# Nanobody substitutions against a Limosilactobacillus SAP domain-containing protein

The target is a SAP domain-containing protein from Limosilactobacillus, possibly a single domain of it.

Target sequence: MKIPHTLSEFEQTYYYKTELVKLCRQLELPTSGTKAELNSYIRKYLNGTSATRIKPLRRKKRHHSLAYEEINLDTKLLDSGFSFNLEARKWFADYFGVKKFSFNKKMAIIKRKAETDHDTEMTVGDLILEMQNWDQSKLIYL

Starting nanobody (VHH), numbered sequentially: QVQLVESGGGLVQVGGSLRLSCVVSGSTFSGYSVGWYRQAPGKRREMVADIGPGGGTAYAGSVKGRFTISRDNAKKTSYLQMNNVKPEDTGVYYCRLLAYGDYWGQGTQVTVSS

The two are predicted to dock like this:
């Protein structure tokens, strides 16, 4: 798998969690954890921290992930229990009025950017707005 | 150009009902979500309810079972039916449209009295 050489190069590319695991493995970084944790290991490495000094973050026990009924336009994308899972797919299916919803590449890129930037204020509403304006404002994500 | 005009606010007694309306002009409506928010003096604006273009709804926990959001795409209007109102429901209610931009109305005052 192609390894980014700079933080800027890393932040310009969307990576699925499986791809982040592969990158961490190639760089001899911790390979277990949330997508946000894996991103943090790679960012530390690209900022000059030795791989041997980057240790697994202590796992925080999550007692709660968001149920379909807890999702709304103000739901934060990060640190809220929100993720691209079955509950979120059900919510977006009802939101768009379709029987089955699948997260697409645009949505994944937007959420990844929020993770990379540590944008803890970005909401589901903001995600929808960015999707609606994709062609006009998001060239730098690609 | 895009305008959201809320109406139907006013004085209502505890346990009563009130229906708010939000009329949208200068934009298409049916493809976009509508949100209702409220703000009490000295407090942050908070989400009350939202409704997607497909009709899916979400509610704040404090209003579930008491408030109902709806939309009439032909009239470019969203409604917020407020039942069994409580003193904590007092505030300015704002309509929000998530179109190409994030548009807000001027708000309508709801005051719940005992």
């Amino acid at each position: 798998m192609k390894i980014p050489h700079t933080l800027s190069e890393f932040e310009q590319t969307y990576y699925y969690k499986t791809e982040l695991v592969k990158l961490c493995r190639q760089l001899e970084l911790p390979t277990s954890g949330t997508k946000a944790e894996l991103n943090s290991y790679i960012r530390k490495y690209l900022n000059g921290t030795s791989a041997t000094r980057i240790k697994p973050l202590r796992r925080k026990k999550r007692h709660h992930s968001l149920a379909y009924e807890e999702i709304n336009l103000d739901t934060k994308l990060l640190d809220s229990g929100f993720s691209f899972n079955l509950e979120a797919r059900k919510w977006f299916a009802d939101y768009f009025g379709v029987k089955k919803f699948s997260f697409n590449k645009k949505m994944a890129i937007i959420k990844r950017k929020a993770e990379t930037d540590h944008d803890t204020e970005m909401t589901v509403g903001d995600l929808i707005l960015e999707m609606q304006n994709w062609d006009q404002s998001k060239l730098i994500y690609l | 150009q895009v305008q959201l005009v809320e109406s139907g606010g006013g004085l209502v007694q505890v346990g009563g009902s009130l229906r708010l309306s939000c009329v949208v002009s200068g934009s298409t409506f049916s493809g976009y979500s509508v949100g209702w928010y409220r703000q009490a003096p000295g407090k942050r604006r908070e989400m009350v309810a939202d409704i997607g273009p497909g009709g899916g709804t979400a509610y704040a926990g404090s209003v579930k079972g008491r408030f109902t959001i709806s939309r009439d795409n032909a009239k470019k209007t969203s409604y917020l039916q407020m039942n069994n109102v409580k003193p904590e429901d007092t505030g300015v209610y704002y309509c929000r449209l998530l179109a190409y931009g994030d548009y807000w109305g001027q708000g309508t005052q709801v005051t719940v009295s005992s």

All structures and binding effects here are computed, not measured, and may be mistaken.

## G31L and G55P

Due to G31L and G55P, the interaction is predicted to be undermined. The binder's Gly31 (CDR1) only grazes target Gln132, and its Gly55 (CDR2) grazes Asp94 and Tyr95. The variant cannot be placed reliably on the target. Proline may distort the CDR2 turn, whose neighboring glycines hydrogen-bond to the target backbone, but Leu31 could also be responsible.

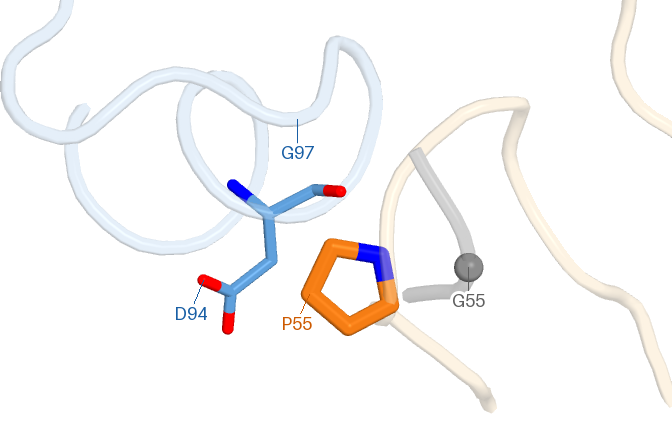
G55P near target Asp94 and Gly97, with the old side chain gray, the new one orange and target residues blue. These views use one predicted model apiece and draw its polar contacts as dashes; some don't hold up in repeat predictions, and the text doesn't count them.

## S33R and L98I

The binder bearing S33R and L98I is expected to engage the target less tightly than the starting design does. Ser33 (CDR1) hydrogen-bonds to target Tyr95 and rests against it, while Leu98 (CDR3) sits on the target's Leu73, Gly125 and Leu129. No dependable binding mode emerges. Arginine may be too long here, or beta-branched isoleucine may fit the hydrophobic patch poorly.

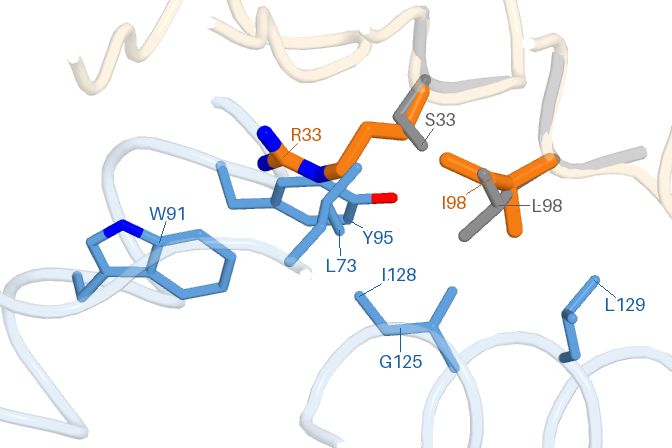
S33R and L98I laid onto the earlier design's pose, near target Leu73, Tyr95, Gly125 and Leu129.

## D50G and R96N

Following D50G and R96N, the modelled complex is less stable. The binder's Asp50 (CDR2) hydrogen-bonds to the backbone of target Leu73, and its Arg96 (CDR3) forms a salt bridge with Asp74. Glycine has no side chain and asparagine no charge, so this grip on the target loop is presumably lost, though the variant's position is too uncertain to tell.

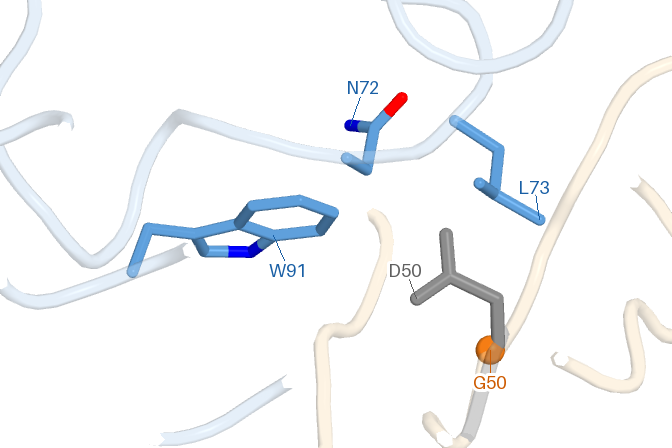
D50G laid onto the earlier design's pose, near target Asn72, Leu73 and Trp91.

## Y32N and A58S

Due to Y32N and A58S, the predicted interaction is greatly reinforced. In CDR1, Tyr32 simply leans on target Gln132, whereas Asn32 hydrogen-bonds to it. In CDR2, Ser58 keeps alanine's contact with target Asn72 and adds hydrogen bonds to Trp91 and the Ile71 backbone. A backbone hydrogen bond to Gln132 also passes from the binder's Ala99 to its Tyr100.

Small polar side chains seem to suit these polar partners, although the credit cannot be divided. Both substitutions are carried forward in the best design so far.

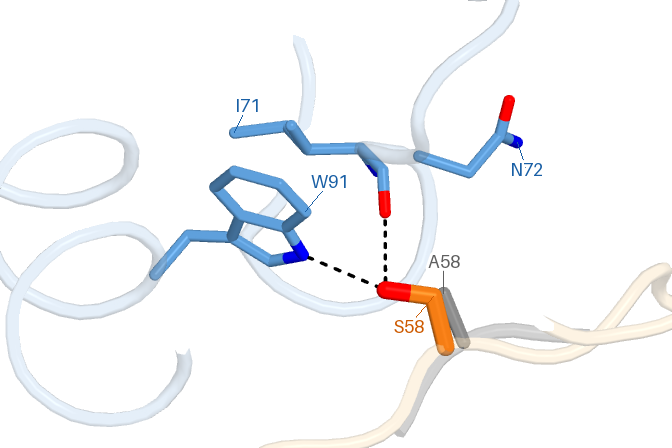
A58S beside target Ile71, Asn72 and Trp91.

## S58I and Y100P

The binder bearing S58I and Y100P is predicted to engage the target far less tightly than the best design so far does. Isoleucine lacks the hydroxyl of Ser58. Proline, with no amide hydrogen and little flexibility, replaces CDR3's Tyr100, whose backbone hydrogen-bonds to target Gln132 and Asn133. Either could do the damage, and there is no trustworthy model of the complex to consult.

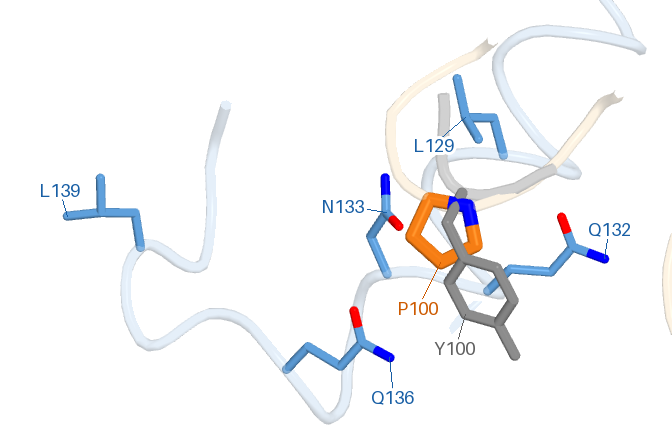
Y100P near target Leu129, Gln132, Asn133 and Gln136.

## S33A and L98F

Following S33A and L98F, the computed complex is much less stable. The binder's Ala33 still touches target Tyr95, without serine's hydrogen bond. Phe98 covers the same patch as leucine and gains a backbone hydrogen bond to target Gln132.

However, the binder's Asn32 and Tyr100 lose their hydrogen bonds to Gln132, and its Arg96 swaps target Asp74 for Asp126. The larger ring may be pushing its neighbors out of position.

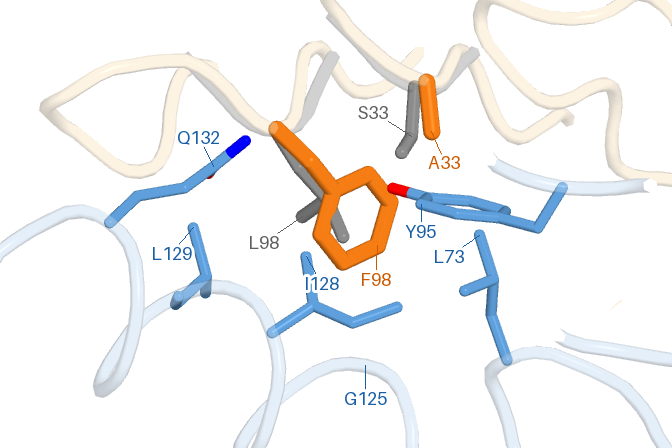
L98F and S33A near target Leu73, Tyr95, Gly125, Leu129 and Gln132.

## T28D and S33A

Due to T28D and S33A, the interaction is predicted to be reinforced. Binder position 28 (CDR1) makes no lasting target contact as threonine or aspartate. Ala33 again rests on target Tyr95 and gives up the hydrogen bond, so the contacts do not explain the gain. A methyl group may suit the aromatic ring, or Asp28 may act indirectly.

Both substitutions are carried forward. Since alanine is acceptable here, L98F is the likelier problem in the previous variant.

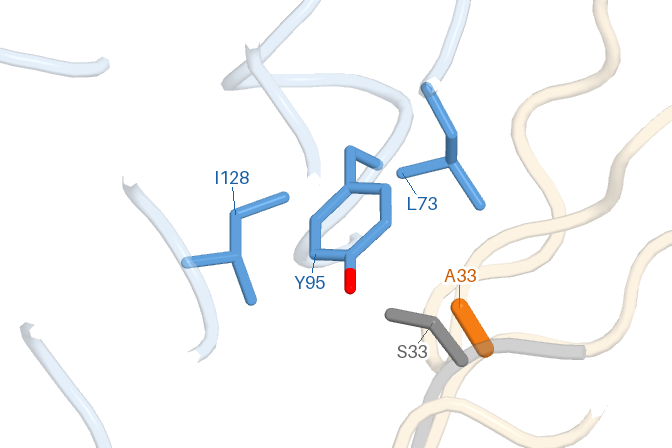
S33A near target Leu73, Tyr95 and Ile128.

## L98Y and Y100S

The binder bearing L98Y and Y100S is expected to hold the target far less tightly than the best design so far does. Tyr98 keeps target Leu73 but no longer reaches Gly125 or Leu129. Ser100 merely brushes target Asn133, with Tyr100's backbone hydrogen bonds gone, and the binder's Asn32 loses Gln132. CDR3 appears to come away from this target helix, perhaps because tyrosine is too large and polar for leucine's spot.

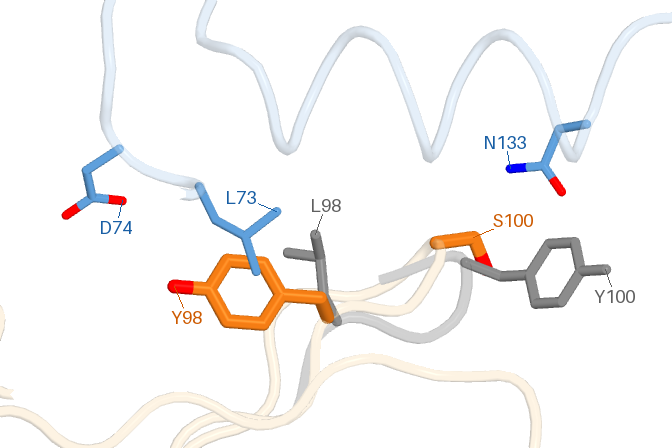
L98Y and Y100S near target Leu73, Asp74 and Asn133, with the old binder laid onto the new pose.

## A99S and Y100P

Following A99S and Y100P, the modelled complex is far less stable. Binder position 99 (CDR3) hardly meets target Leu129 and Gln132 either way. Pro100 lies against Gln132 and Gln136 but forms none of tyrosine's backbone hydrogen bonds, making it the more obvious suspect.

The binder's framework Met47 gains a backbone hydrogen bond to target Asp74, while its Arg96 loses the salt bridge to that residue and its Asn32 loses the bond to Gln132.

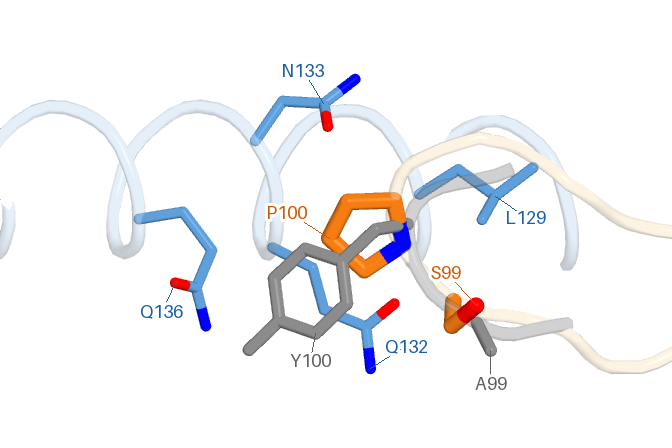
Y100P and A99S near target Leu129, Gln132, Asn133 and Gln136.

## D50L and R96L

Due to D50L and R96L, the predicted interaction is severely undermined, and the binder adopts a different pose. Leu50 contacts target Leu73, Gly125 and Ile128 but cannot supply aspartate's hydrogen bond. Leu96 has no persistent partner, so the salt bridge to target Asp74 is gone. As with D50G and R96N, the result suggests that this charged pair helps orient the binder and that extra hydrophobic contact does not replace it.

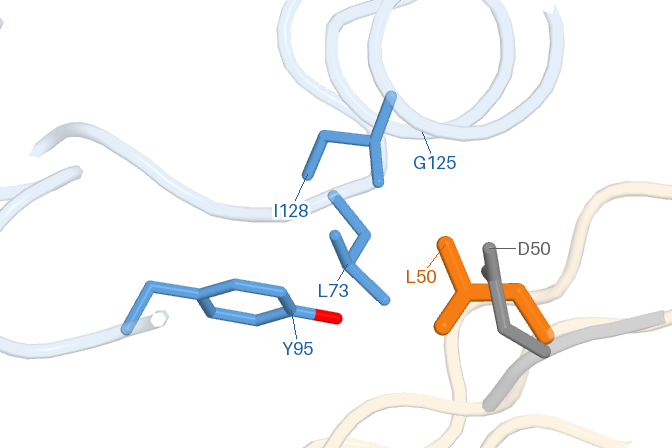
D50L near target Leu73, Tyr95, Gly125 and Ile128, with the old binder laid onto the new pose.

## N32S and Y100R

The binder bearing N32S and Y100R is predicted to engage the target about as tightly as the best design so far does. Ser32 loses asparagine's hydrogen bond to target Gln132. Arg100 keeps the backbone hydrogen bond to Asn133 but drops tyrosine's contacts with Gln132. Those contacts may be dispensable, or arginine may compensate in a way the contacts do not show. Neither substitution is kept.

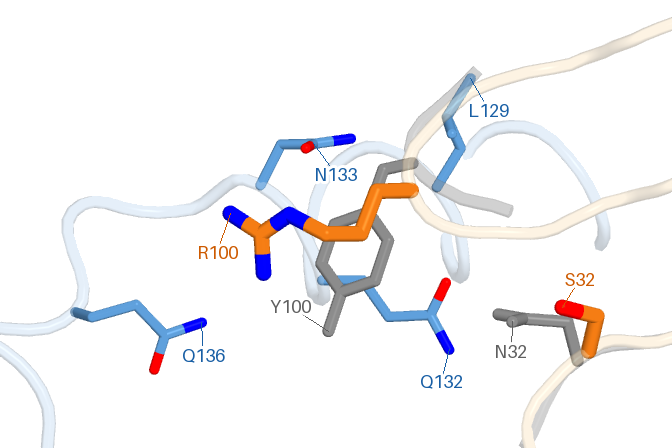
Y100R and N32S near target Leu129, Gln132, Asn133 and Gln136.

## G56D and L98F

Following G56D and L98F, the complex is expected to be much less stable. The binder's Gly56 (CDR2) makes a backbone-to-backbone hydrogen bond with target Asp94, so an aspartate here could bring like charges together. Phe98 again enlarges the residue on the hydrophobic patch. Both explanations are tentative because the variant has no convincing placement.

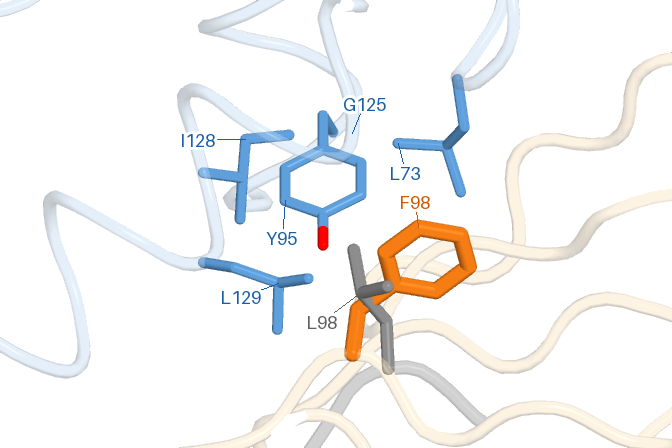
L98F near target Leu73, Tyr95, Gly125, Ile128 and Leu129.

## G56Y and Y100H

Due to G56Y and Y100H, the computed interaction is strongly undermined. His100 preserves tyrosine's contacts and adds a hydrogen bond to the backbone of target Gln132. Tyr56 lies against target Trp91, Asp94 and Tyr95 and hydrogen-bonds to Trp91 and the Ile71 backbone.

But glycine's backbone bond to Asp94 disappears, the binder's Ser58 loses Ile71 and Asn72, and its Asp50 loses the bond to Leu73. The new ring seems to gain its contacts by displacing more useful ones.

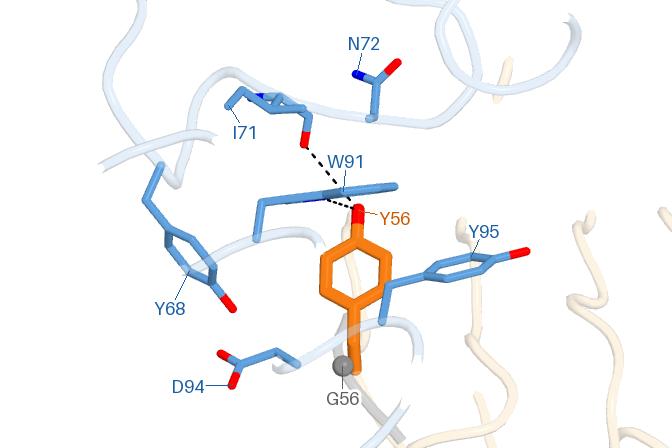
G56Y among target Ile71, Asn72, Trp91, Asp94 and Tyr95.

## A33L and L98Y

The binder bearing A33L and L98Y is predicted to bind far less tightly than the best design so far does. Both substitutions add bulk, one against target Tyr95 and the other against Leu73, Gly125 and Leu129. No reliable arrangement of the complex is found. Crowding is plausible, given the earlier variants with larger residues at these positions.

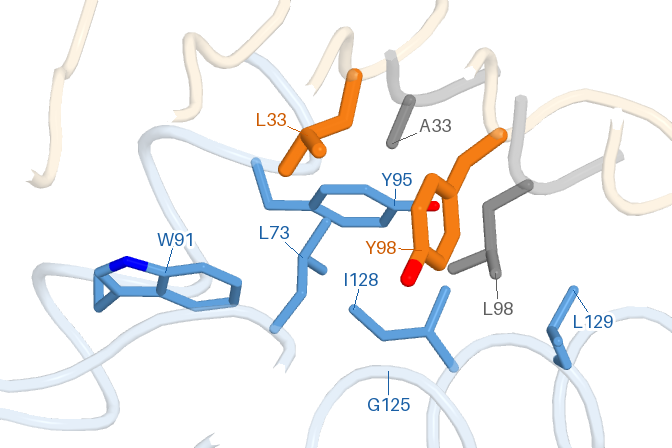
L98Y and A33L near target Leu73, Tyr95, Gly125 and Leu129.

## S58N and A99N

Following S58N and A99N, the modelled complex is much less stable. The binder's Asn58 retains the contact with target Asn72 and the hydrogen bond to Trp91 but loses the bond to the Ile71 backbone. Asn99 stays as marginal as alanine, and the binder's Pro53 picks up target Phe96. Serine's short reach may matter, although one lost bond only partly explains so large a drop.

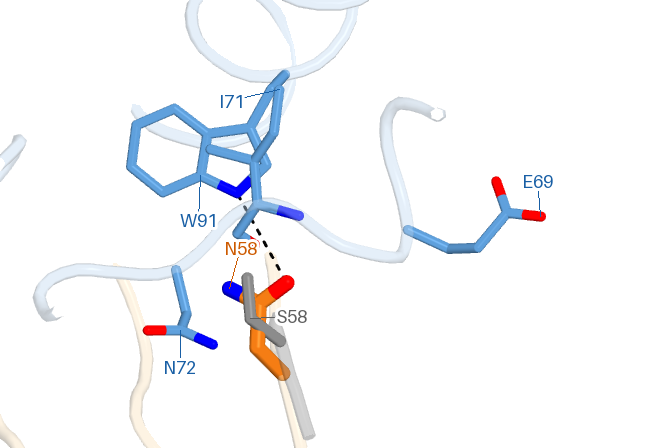
S58N near target Glu69, Ile71, Asn72 and Trp91.

## N32T and T57W

Due to N32T and T57W, the interaction is predicted to be greatly undermined. Thr32 loses the hydrogen bond to target Gln132. Binder position 57 (CDR2) has no stable target contact before or after, and the binder's Tyr100 gains contact with Asn133. The variant with Ser32 loses the same bond at no apparent cost, so the contacts leave this result unexplained. Beta-branching at 32 or bulk at 57 might disturb the loops.

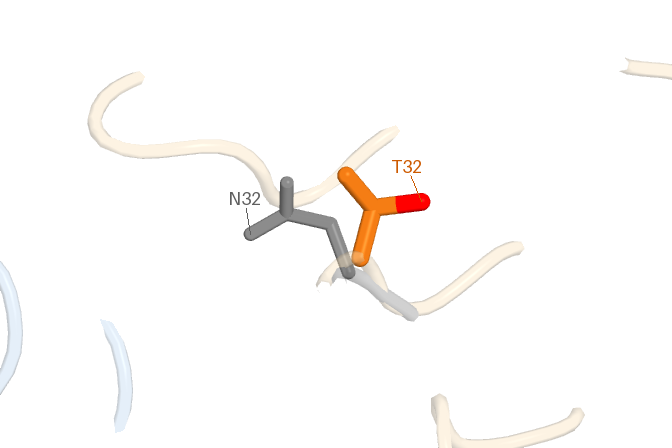
N32T with the old binder laid onto the new pose and no target residue close enough to be drawn.

## The resulting design and what the target asks for

The best design overall carries T28D, Y32N, S33A and A58S. It is predicted to bind far better than the starting nanobody, with moderate confidence in the modelled interface.

Final sequence: QVQLVESGGGLVQVGGSLRLSCVVSGSDFSGNAVGWYRQAPGKRREMVADIGPGGGTSYAGSVKGRFTISRDNAKKTSYLQMNNVKPEDTGVYYCRLLAYGDYWGQGTQVTVSS

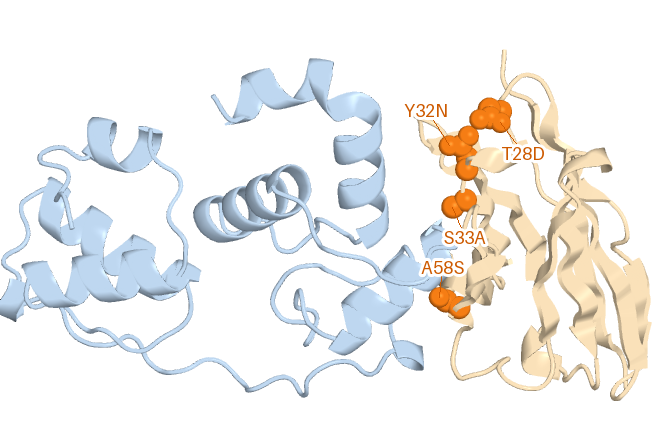
The whole final complex, with the target pale blue, the binder pale orange and side chains that differ from the start as orange spheres.

Along the target's Ile71 to Asp74 loop, the predictions favor well-placed polar groups. The binder's Ser58 bonds to Ile71 and nearby Trp91, Asp50 to the Leu73 backbone, and Arg96 and framework Tyr37 to Asp74, while Met47 rests on Asn72.

Against target Asp94 and Tyr95, they favor compact binder residues: Ala33 and Pro53 for packing, and Gly54 and Gly56 for backbone hydrogen bonds. On the patch formed by target Leu73, Gly125 and Leu129, they favor leucine at binder position 98, with Asp102 also touching Leu129. Near target Gln132 and Asn133, the binder's Asn32 and Tyr100 serve well, but side-chain choice looks freer provided position 100 keeps its backbone bond to Asn133.

Because the substitutions come in pairs, the cautions for single positions are inferences. The predictions argue against bulk at binder positions 33 and 56, aromatics or isoleucine at 98, proline at 55 or 100, anything larger than serine at 58, and removing the charges at 50 and 96 together.